Designing a nanobody against a DRTGG domain-containing protein

The target is a DRTGG domain-containing protein from the bacterial family Erysipelotrichaceae, and the sequence used here may be a single domain of it. Its binding site is largely helical. Hydrophobic residues, including Leu40, Ala41 and Met67, lie alongside polar Ser37 and Gln60 and charged Arg63 and Glu66, while loops contribute Leu56 and Asn58. All structures and binding outcomes described here are computed by a predictive model, not measured.

Target sequence: MRADEITGAVHAVTLHTADAGWKEKEYSAAFATDLMSDALAMIQKSPESTVLITGLCNAQVLRTAEMLDVNLVIIVRGKHLSDLDLSIADEMNISLFSTDLTMYETCGILYEKGLHGI

Starting nanobody sequence: EVQLVESGGGVVQPGGSLRLSCAASGSIGSINVMAWYRQAPGKQRELVALILSIGIIRSADSVKGRFTISRVNAKDTVYLQMNSLRPEDTALYYCYMMPDSPYSNAEYWGQGTLVTVSS

A model of the two together, with the target as the first chain:
């Protein structure tokens, strides 16, 4: 599933984008958690094609994505990072989006479209 | 305030070994992630290796088979055993620790210890 299909399906707004060509990147799995230790433990296969979905909205999300080599993050419930936290993302190759949907709604829509769990 | 204190850096010849250590100067509480980053001159900081409290390890491909990360939870201490060192491993090595709590966003960084690999 392409990044632009994923973000479009959940009506996400852009917070930060990776390199040019981020729209065409393909993703095969998603993982949803509010606990970054679980993301670090569970995302082991193909992190570069795994979407991280979280209600956590801070610098730890960005650090965790960097540590994993996860490059697409969707923040739920309409949350936005501060300008200071977004400046950290400039040093990372991460596409970061926000949706007004809840985590369950976001997961449900993407799962129904064929983006399954890790 | 908690501070991370690195030690074990130095100058070695190619093929040599060093062991880095890092300890917290106070109580951080429950620490889930301990890691080492490095920054070579003119380059961006990069993850070298991490270790979770449950023992899961991730390492950069460039150091796999040569570097081993380990931790002692009771001492809030992390180690990096560096073997078969190469000139491209020359960098400032930073200790990093992250507690795991839905109520805390804390990140702890050390000041860095210099590793120089040269003939």
């Amino acid at each position: 599933m392409r990044a632009d299909e994923i973000t479009g399906a959940v009506h996400a707004v852009t917070l930060h984008t990776a390199d040019a060509g981020w729209k065409e990147k393909e993703y095969s799995a998603a993982f949803a958690t509010d606990l970054m230790s679980d993301a670090l433990a569970m995302i082991q296969k193909s992190p570069e094609s795994t979407v991280l979905i979280t209600g956590l909205c801070n610098a730890q999300v960005l650090r965790t994505a960097e540590m994993l080599d996860v490059n697409l993050v969707i923040i739920v419930r309409g949350k936005h990072l501060s300008d200071l936290d977004l400046s950290i993302a400039d040093e990372m190759n991460i596409s970061l989006f926000s949706t007004d949907l809840t985590m369950y709604e976001t997961c449900g829509i993407l799962y129904e479209k064929g983006l399954h769990g890790i | 305030e908690v501070q991370l204190v690195e030690s074990g850096g130095g100058v070695v010849q190619p093929g040599g070994s060093l062991r880095l250590s890092c300890a917290a100067s106070g109580s951080i509480g429950s620490i889930n992630v301990m890691a080492w980053y490095r920054q070579a001159p003119g380059k961006q900081r990069e993850l070298v290796a991490l270790i979770l409290s449950i023992g899961i390890i991730r390492s950069a491909d460039s150091v796999k088979g040569r570097f081993t990360i380990s931790r002692v939870n009771a001492k809030d201490t992390v180690y990096l055993q560096m073997n078969s060192l190469r000139p491209e491993d020359t960098a400032l090595y930073y200790c990093y620790m992250m507690p795991d709590s839905p109520y805390s966003n804390a990140e702890y960084w050390g000041q860095g210890t210099l590793v120089t690999v040269s003939s």

Residues are numbered sequentially along each chain, not by an antibody numbering scheme. The binder has three variable loops, CDR1 to CDR3, supported by a framework. Initially, its Val33, Tyr37, Leu47, Leu50 and Tyr96 gather around target Met67, while CDR3 reaches across Asn58, Gln60 and Arg63. Each trial mutates the binder and is compared with the working design, the best sequence so far.

The first trial combines Asn32 to Asp in CDR1 with Ser104 to Tyr in CDR3, and predicted affinity is essentially unchanged. Asp32 keeps the packing against target Ser37 and adds a hydrogen bond to it, while Tyr104, like the serine, only grazes target Gln60. An exposed hydrogen bond may be worth little because water offers the same interaction. Neither mutation is kept.

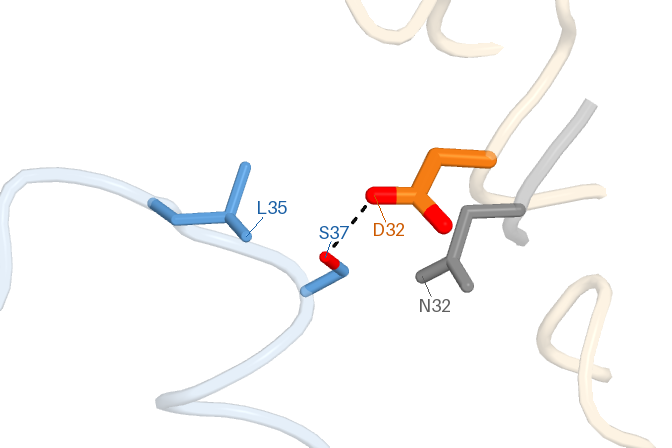
Asn32 to Asp near target Leu35 and Ser37, with the old side chain gray, the new one orange and target residues blue. Throughout, dashed lines are the polar contacts of just the one model drawn; the text goes by what most predictions agree on, which may be fewer bonds.

The second trial changes Asp100 to Glu in CDR3 and is expected to enhance affinity. The aspartate both packs against target Ser37 and hydrogen bonds to it, whereas the glutamate keeps only the bond. Its extra methylene may let the carboxylate reach the serine more comfortably, although the contacts alone do not explain the gain. Glu100 enters the working design.

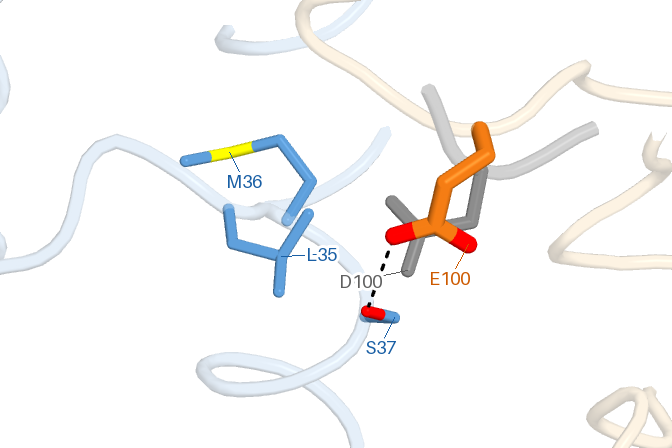
Asp100 to Glu, with target Leu35, Met36 and Ser37.

With Pro99 to Ser, also in CDR3, predicted affinity falls. The proline scarcely touches target Gln60. The serine bonds to it through its backbone, and binder Glu100 gains contacts with target Met36 and Ser37. Farther along the loop, however, Ser104 loses its backbone hydrogen bond to target Gln60, and Asn105 stops packing on target Asn58. Proline restricts backbone rotation, so it may hold this loop in shape. It is retained.

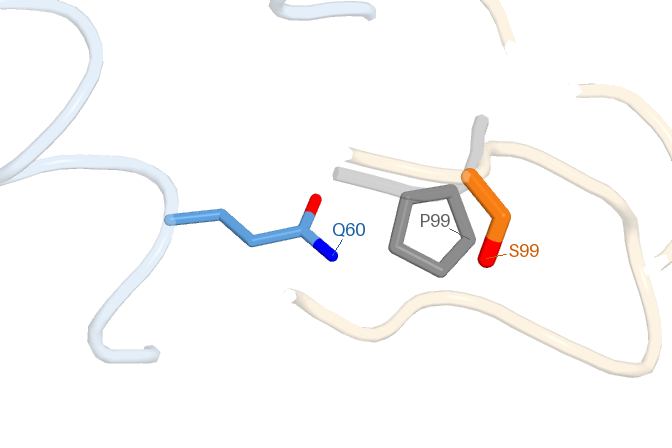
Pro99 to Ser, with target Gln60.

Changing Arg58 to Lys in CDR2 leaves predicted affinity about level. In the working design, the arginine merely brushes the target around Ile43 and Leu68. The lysine hydrogen bonds to the backbone of target Met67 and forms a salt bridge with target Asp69. The cost of immobilizing and desolvating a flexible side chain may offset these additions, and Arg58 stays.

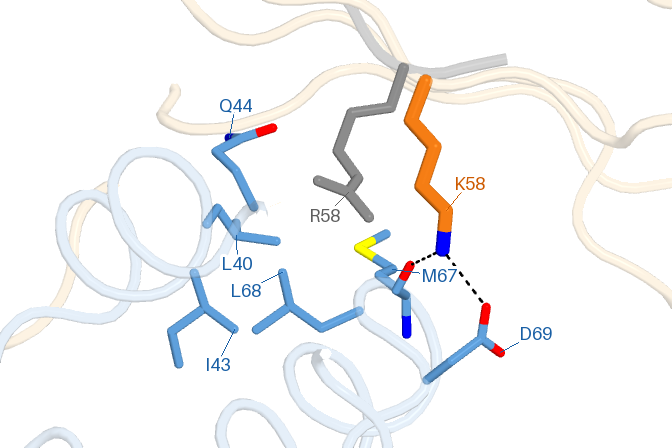
Arg58 to Lys, with target Leu40, Ile43, Gln44, Met67, Leu68 and Asp69.

The next trial, Pro99 to Thr, is expected to reduce affinity. Threonine touches target Gln60 as lightly as proline does, but binder Ser104 and Ala106 lose their backbone hydrogen bonds to that glutamine, and Asn105 loses its packing on target Asn58. These losses at a distance again suggest a change in loop shape. The mutation is dropped.

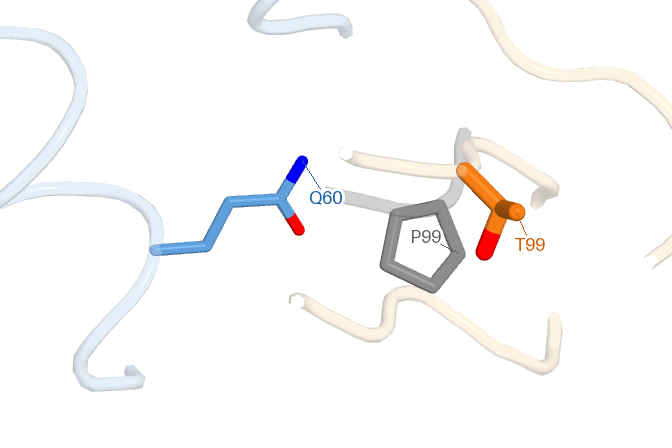
Pro99 to Thr, with target Gln60.

When Leu52 in CDR2 becomes Phe, predicted affinity falls sharply. Both side chains pack against target Leu40 and Ala41, so the contacts offer no direct explanation. This hydrophobic patch may fit a branched aliphatic group much better than a large, flat ring. The working design keeps Leu52.

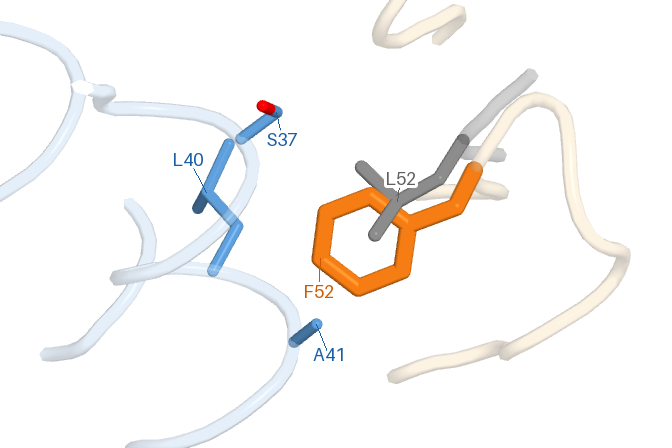
Leu52 to Phe, with target Ser37, Leu40 and Ala41.

Asn32 to Tyr together with Leu52 to Ile is expected to reduce affinity greatly. The tyrosine extends its packing from target Ser37 to Met36 and Leu40, and binder Asn105 gains a hydrogen bond to the backbone of target Ala59. The isoleucine, which branches closer to the backbone than leucine, holds target Leu40 but loses Ala41. Poorer fit at position 52 or crowding by the tyrosine could be responsible, and both are discarded.

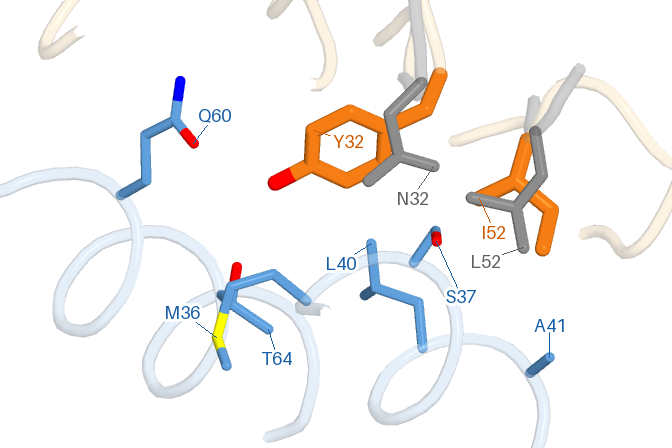
Asn32 to Tyr and Leu52 to Ile, with target Met36, Ser37, Leu40, Ala41, Gln60 and Thr64.

Predicted affinity falls when Pro99 is changed to Leu. The leucine makes only glancing contact with target Gln60, and binder residues 104 to 106 lose the same interactions as with threonine. Since polar and nonpolar replacements both fare worse, the backbone constraint of proline probably matters more than its hydrophobicity. Pro99 remains.

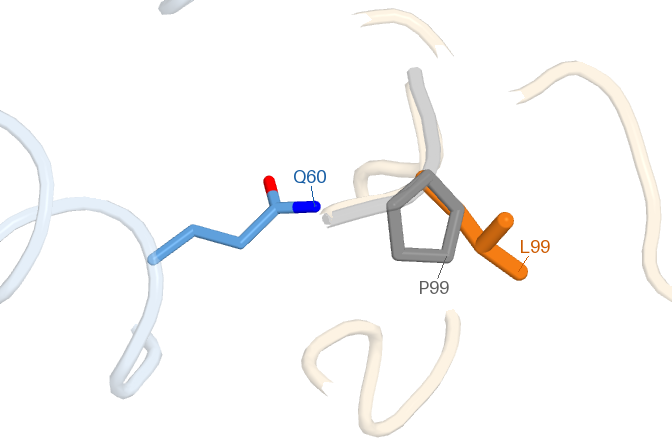
Pro99 to Leu, with target Gln60.

Pairing Leu52 to Glu with Tyr96 to Trp, at the base of CDR3, lowers predicted affinity steeply. No reliable bound arrangement emerges, so the new contacts are unknown. The first mutation puts a charge where leucine lay against target Leu40 and Ala41, and the second enlarges a ring that rested on target Arg63 and Met67. Either could disrupt the interface, and neither is kept.

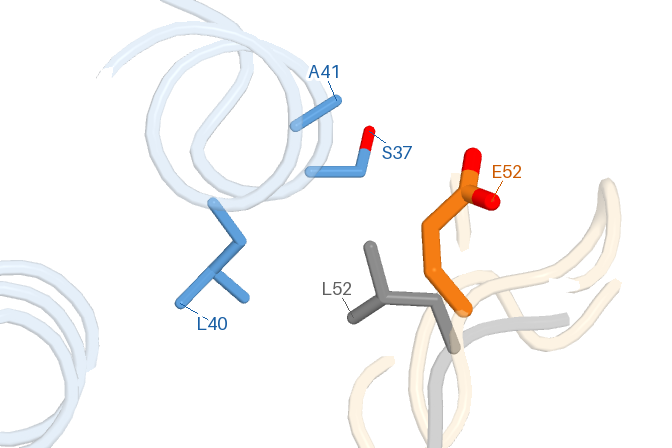
Leu52 to Glu, with target Ser37, Leu40 and Ala41.

Ser104 to Asn is expected to enhance affinity. Both residues hydrogen bond to target Gln60 through the backbone, and the added contact lies elsewhere, between binder Val33 and target Leu40. The benefit may be indirect, since asparagine readily adopts turn conformations and could help CDR3 settle. Asn104 joins Glu100 in the working design.

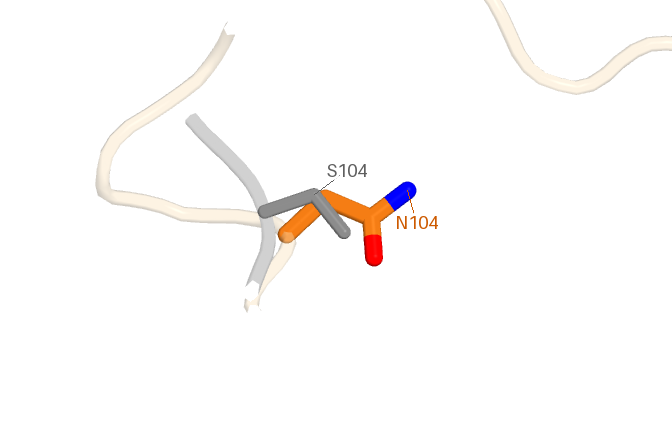
Ser104 to Asn, with no target residue near enough to be drawn.

The following trial combines Asn32 to Val with Ala106 to Gly in CDR3, and predicted affinity rises. Valine still packs on target Ser37, and glycine preserves the backbone hydrogen bond to target Gln60. Binder Val33 gives up target Leu40, but the Pro99 backbone now bonds to Gln60, and binder Ser101 packs on target Leu56 and hydrogen bonds to Asn58. Glycine may let the loop lie closer, though this trial cannot divide the credit. Both mutations are carried forward.

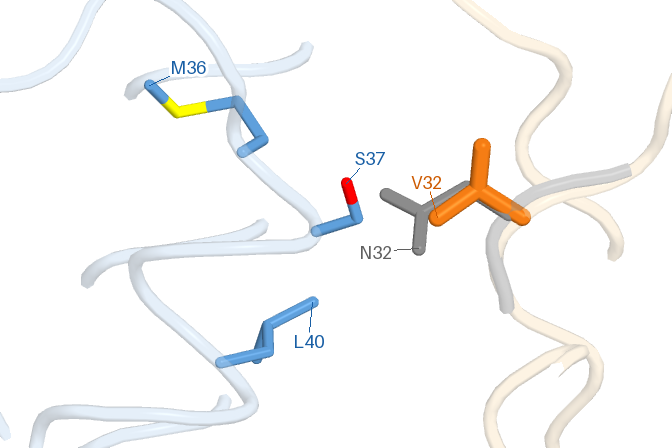
Asn32 to Val, with target Met36, Ser37 and Leu40.

Replacing Glu107 with Tyr in CDR3 is expected to reduce affinity. The glutamate packs on target Ala59 and Arg63 and forms a salt bridge with the arginine, whereas the tyrosine keeps only Ala59. Binder Met98 also loses its packing on Arg63. New contacts from binder Glu100 and Ser101, and relief of the like-charge approach between binder Arg45 and target Arg63, apparently fail to compensate. Glu107 stays.

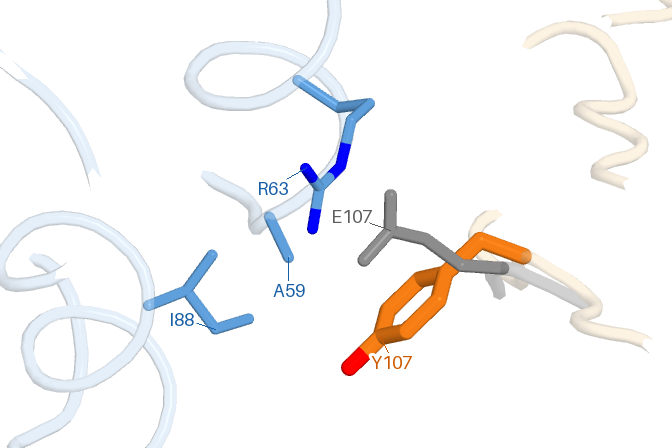
Glu107 to Tyr, with target Ala59, Arg63 and Ile88.

Ile54 to Phe in CDR2 has little effect on predicted affinity. The isoleucine hardly reaches target Ala41, while the ring packs against both Ser37 and Ala41. This position probably lies at the rim of the interface, where extra bulk is tolerated but earns little. The working design is unchanged.

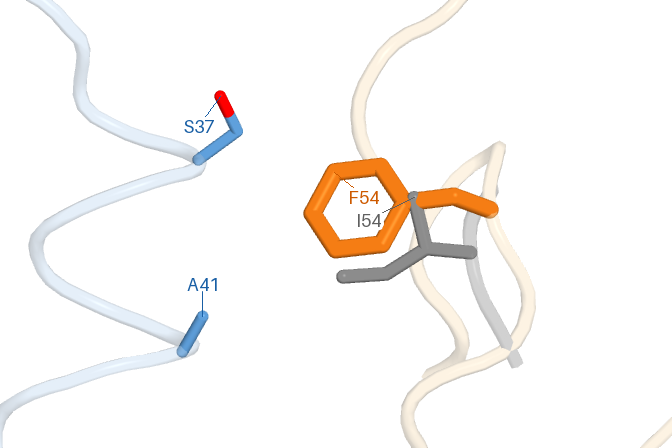
Ile54 to Phe, with target Ser37 and Ala41.

With Ala35 to Leu in CDR1, predicted affinity falls. The leucine packs on target Met67, which the alanine only skims, but binder Tyr37 loses its own packing there. Binder Met98 also loses target Arg63, and Asn105 its hydrogen bond to target Asn58. Despite gains elsewhere, including a salt bridge from binder Arg45 to target Glu66, the larger side chain seems to crowd an already filled space. Ala35 is retained.

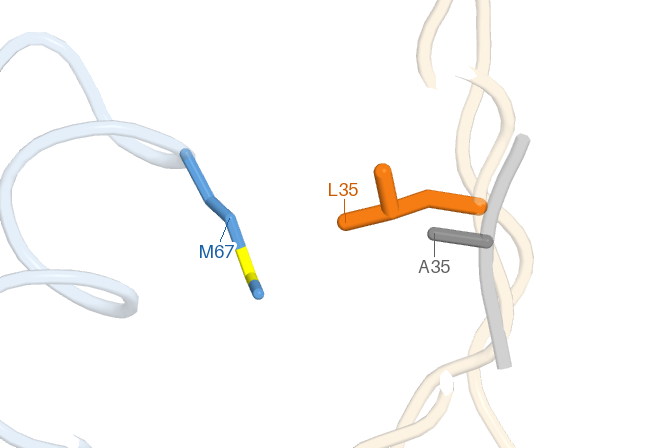
Binder Ala35 to Leu, with target Met67.

Met98 to Glu in CDR3 is expected to reduce affinity severely. The methionine packs against target Gln60 and Arg63, and with glutamate the complex can no longer be modelled with confidence. An acid near an arginine looks attractive, but this position probably needs nonpolar packing, and burying a carboxylate is costly. The mutation is not adopted.

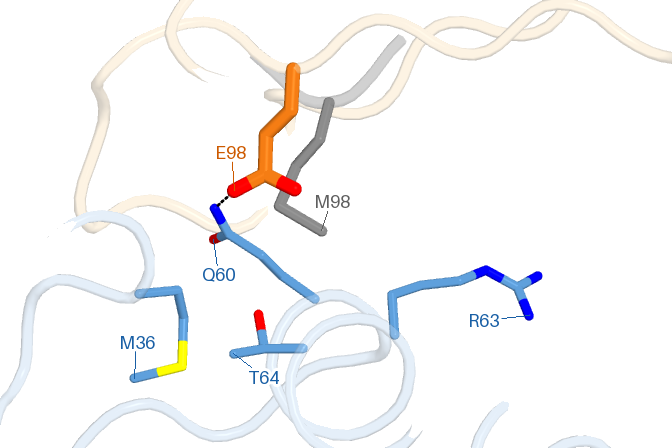
Met98 to Glu, with target Met36, Gln60, Arg63 and Thr64.

Returning Val32 to Asn while changing Ile54 to Thr leaves predicted affinity much the same. Asparagine packs on target Ser37 as valine does, and threonine makes no lasting target contact. Binder Glu100 gains hydrogen bonds to Ser37, while Ser101 loses target Leu56, Asn58 and Gln60. The result hints that Gly106 matters more than Val32 in the earlier gain, but the accompanying threonine leaves this uncertain. Neither mutation is kept.

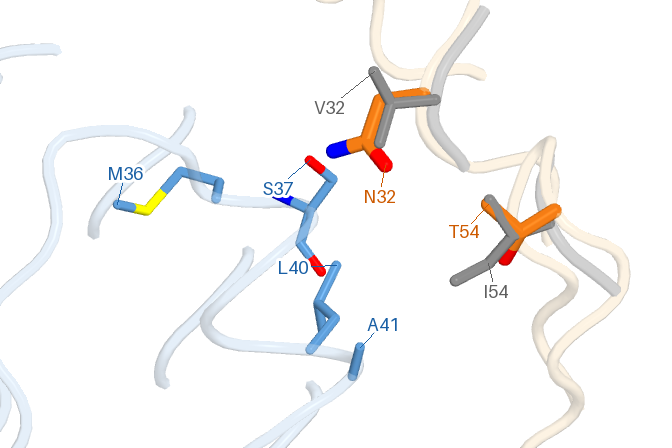
Val32 to Asn and Ile54 to Thr, with target Met36, Ser37, Leu40 and Ala41.

For Val32 to Thr combined with Pro99 to Phe, predicted affinity falls. Threonine largely withdraws from target Ser37, while phenylalanine keeps the backbone hydrogen bond to target Gln60. Binder Val33 and Glu100 gain contacts, but Met98 loses target Arg63, and Ser101 loses target Leu56 and Asn58. This agrees with the other proline replacements, although the threonine may contribute. Both are set aside.

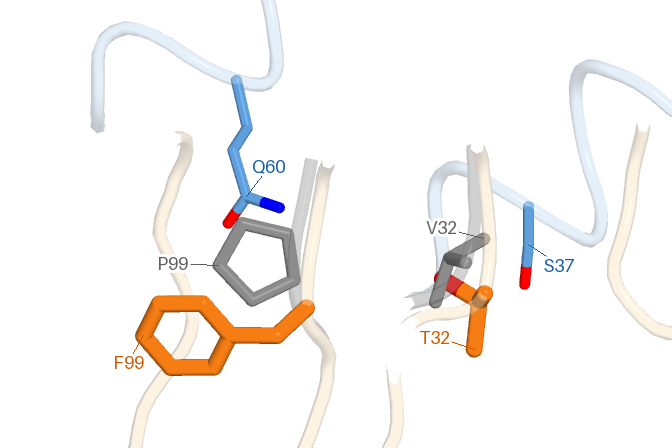
Pro99 to Phe and Val32 to Thr, with target Ser37 and Gln60.

The best design overall carries Asn32 to Val, Asp100 to Glu, Ser104 to Asn and Ala106 to Gly. Its interface is modelled with confidence, and its predicted affinity is far higher than that of the starting nanobody.

Final sequence: EVQLVESGGGVVQPGGSLRLSCAASGSIGSIVVMAWYRQAPGKQRELVALILSIGIIRSADSVKGRFTISRVNAKDTVYLQMNSLRPEDTALYYCYMMPESPYNNGEYWGQGTLVTVSS

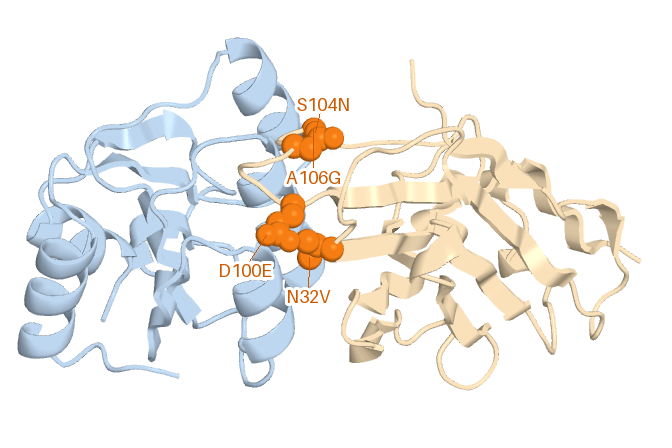
The final complex, with the target pale blue, the binder pale orange and side chains that differ from the start as orange spheres.

Against this target, the predictions favor closely fitted nonpolar packing beside a well-shaped polar loop. Target Met67 is enclosed by binder Val33, Tyr37, Leu47, Leu50 and Tyr96, with a small residue preferred at binder position 35. Target Leu40 and Ala41 suit leucine at position 52. Target Arg63 is best met by nonpolar Met98 and acidic Glu107, supported by the rings of Tyr96 and Trp109.

Around target Asn58 and Gln60, the predictions favor a CDR3 with Pro99, Glu100, Asn104 and probably Gly106, which presents backbone hydrogen bonds to Gln60 and brings Ser101 and Asn105 to Asn58. Binder positions 54 and 58 appear more tolerant. The changes to avoid are replacing Pro99, adding bulk at positions 35 or 52, putting charge into packed positions such as 98, and giving up the salt bridge to target Arg63.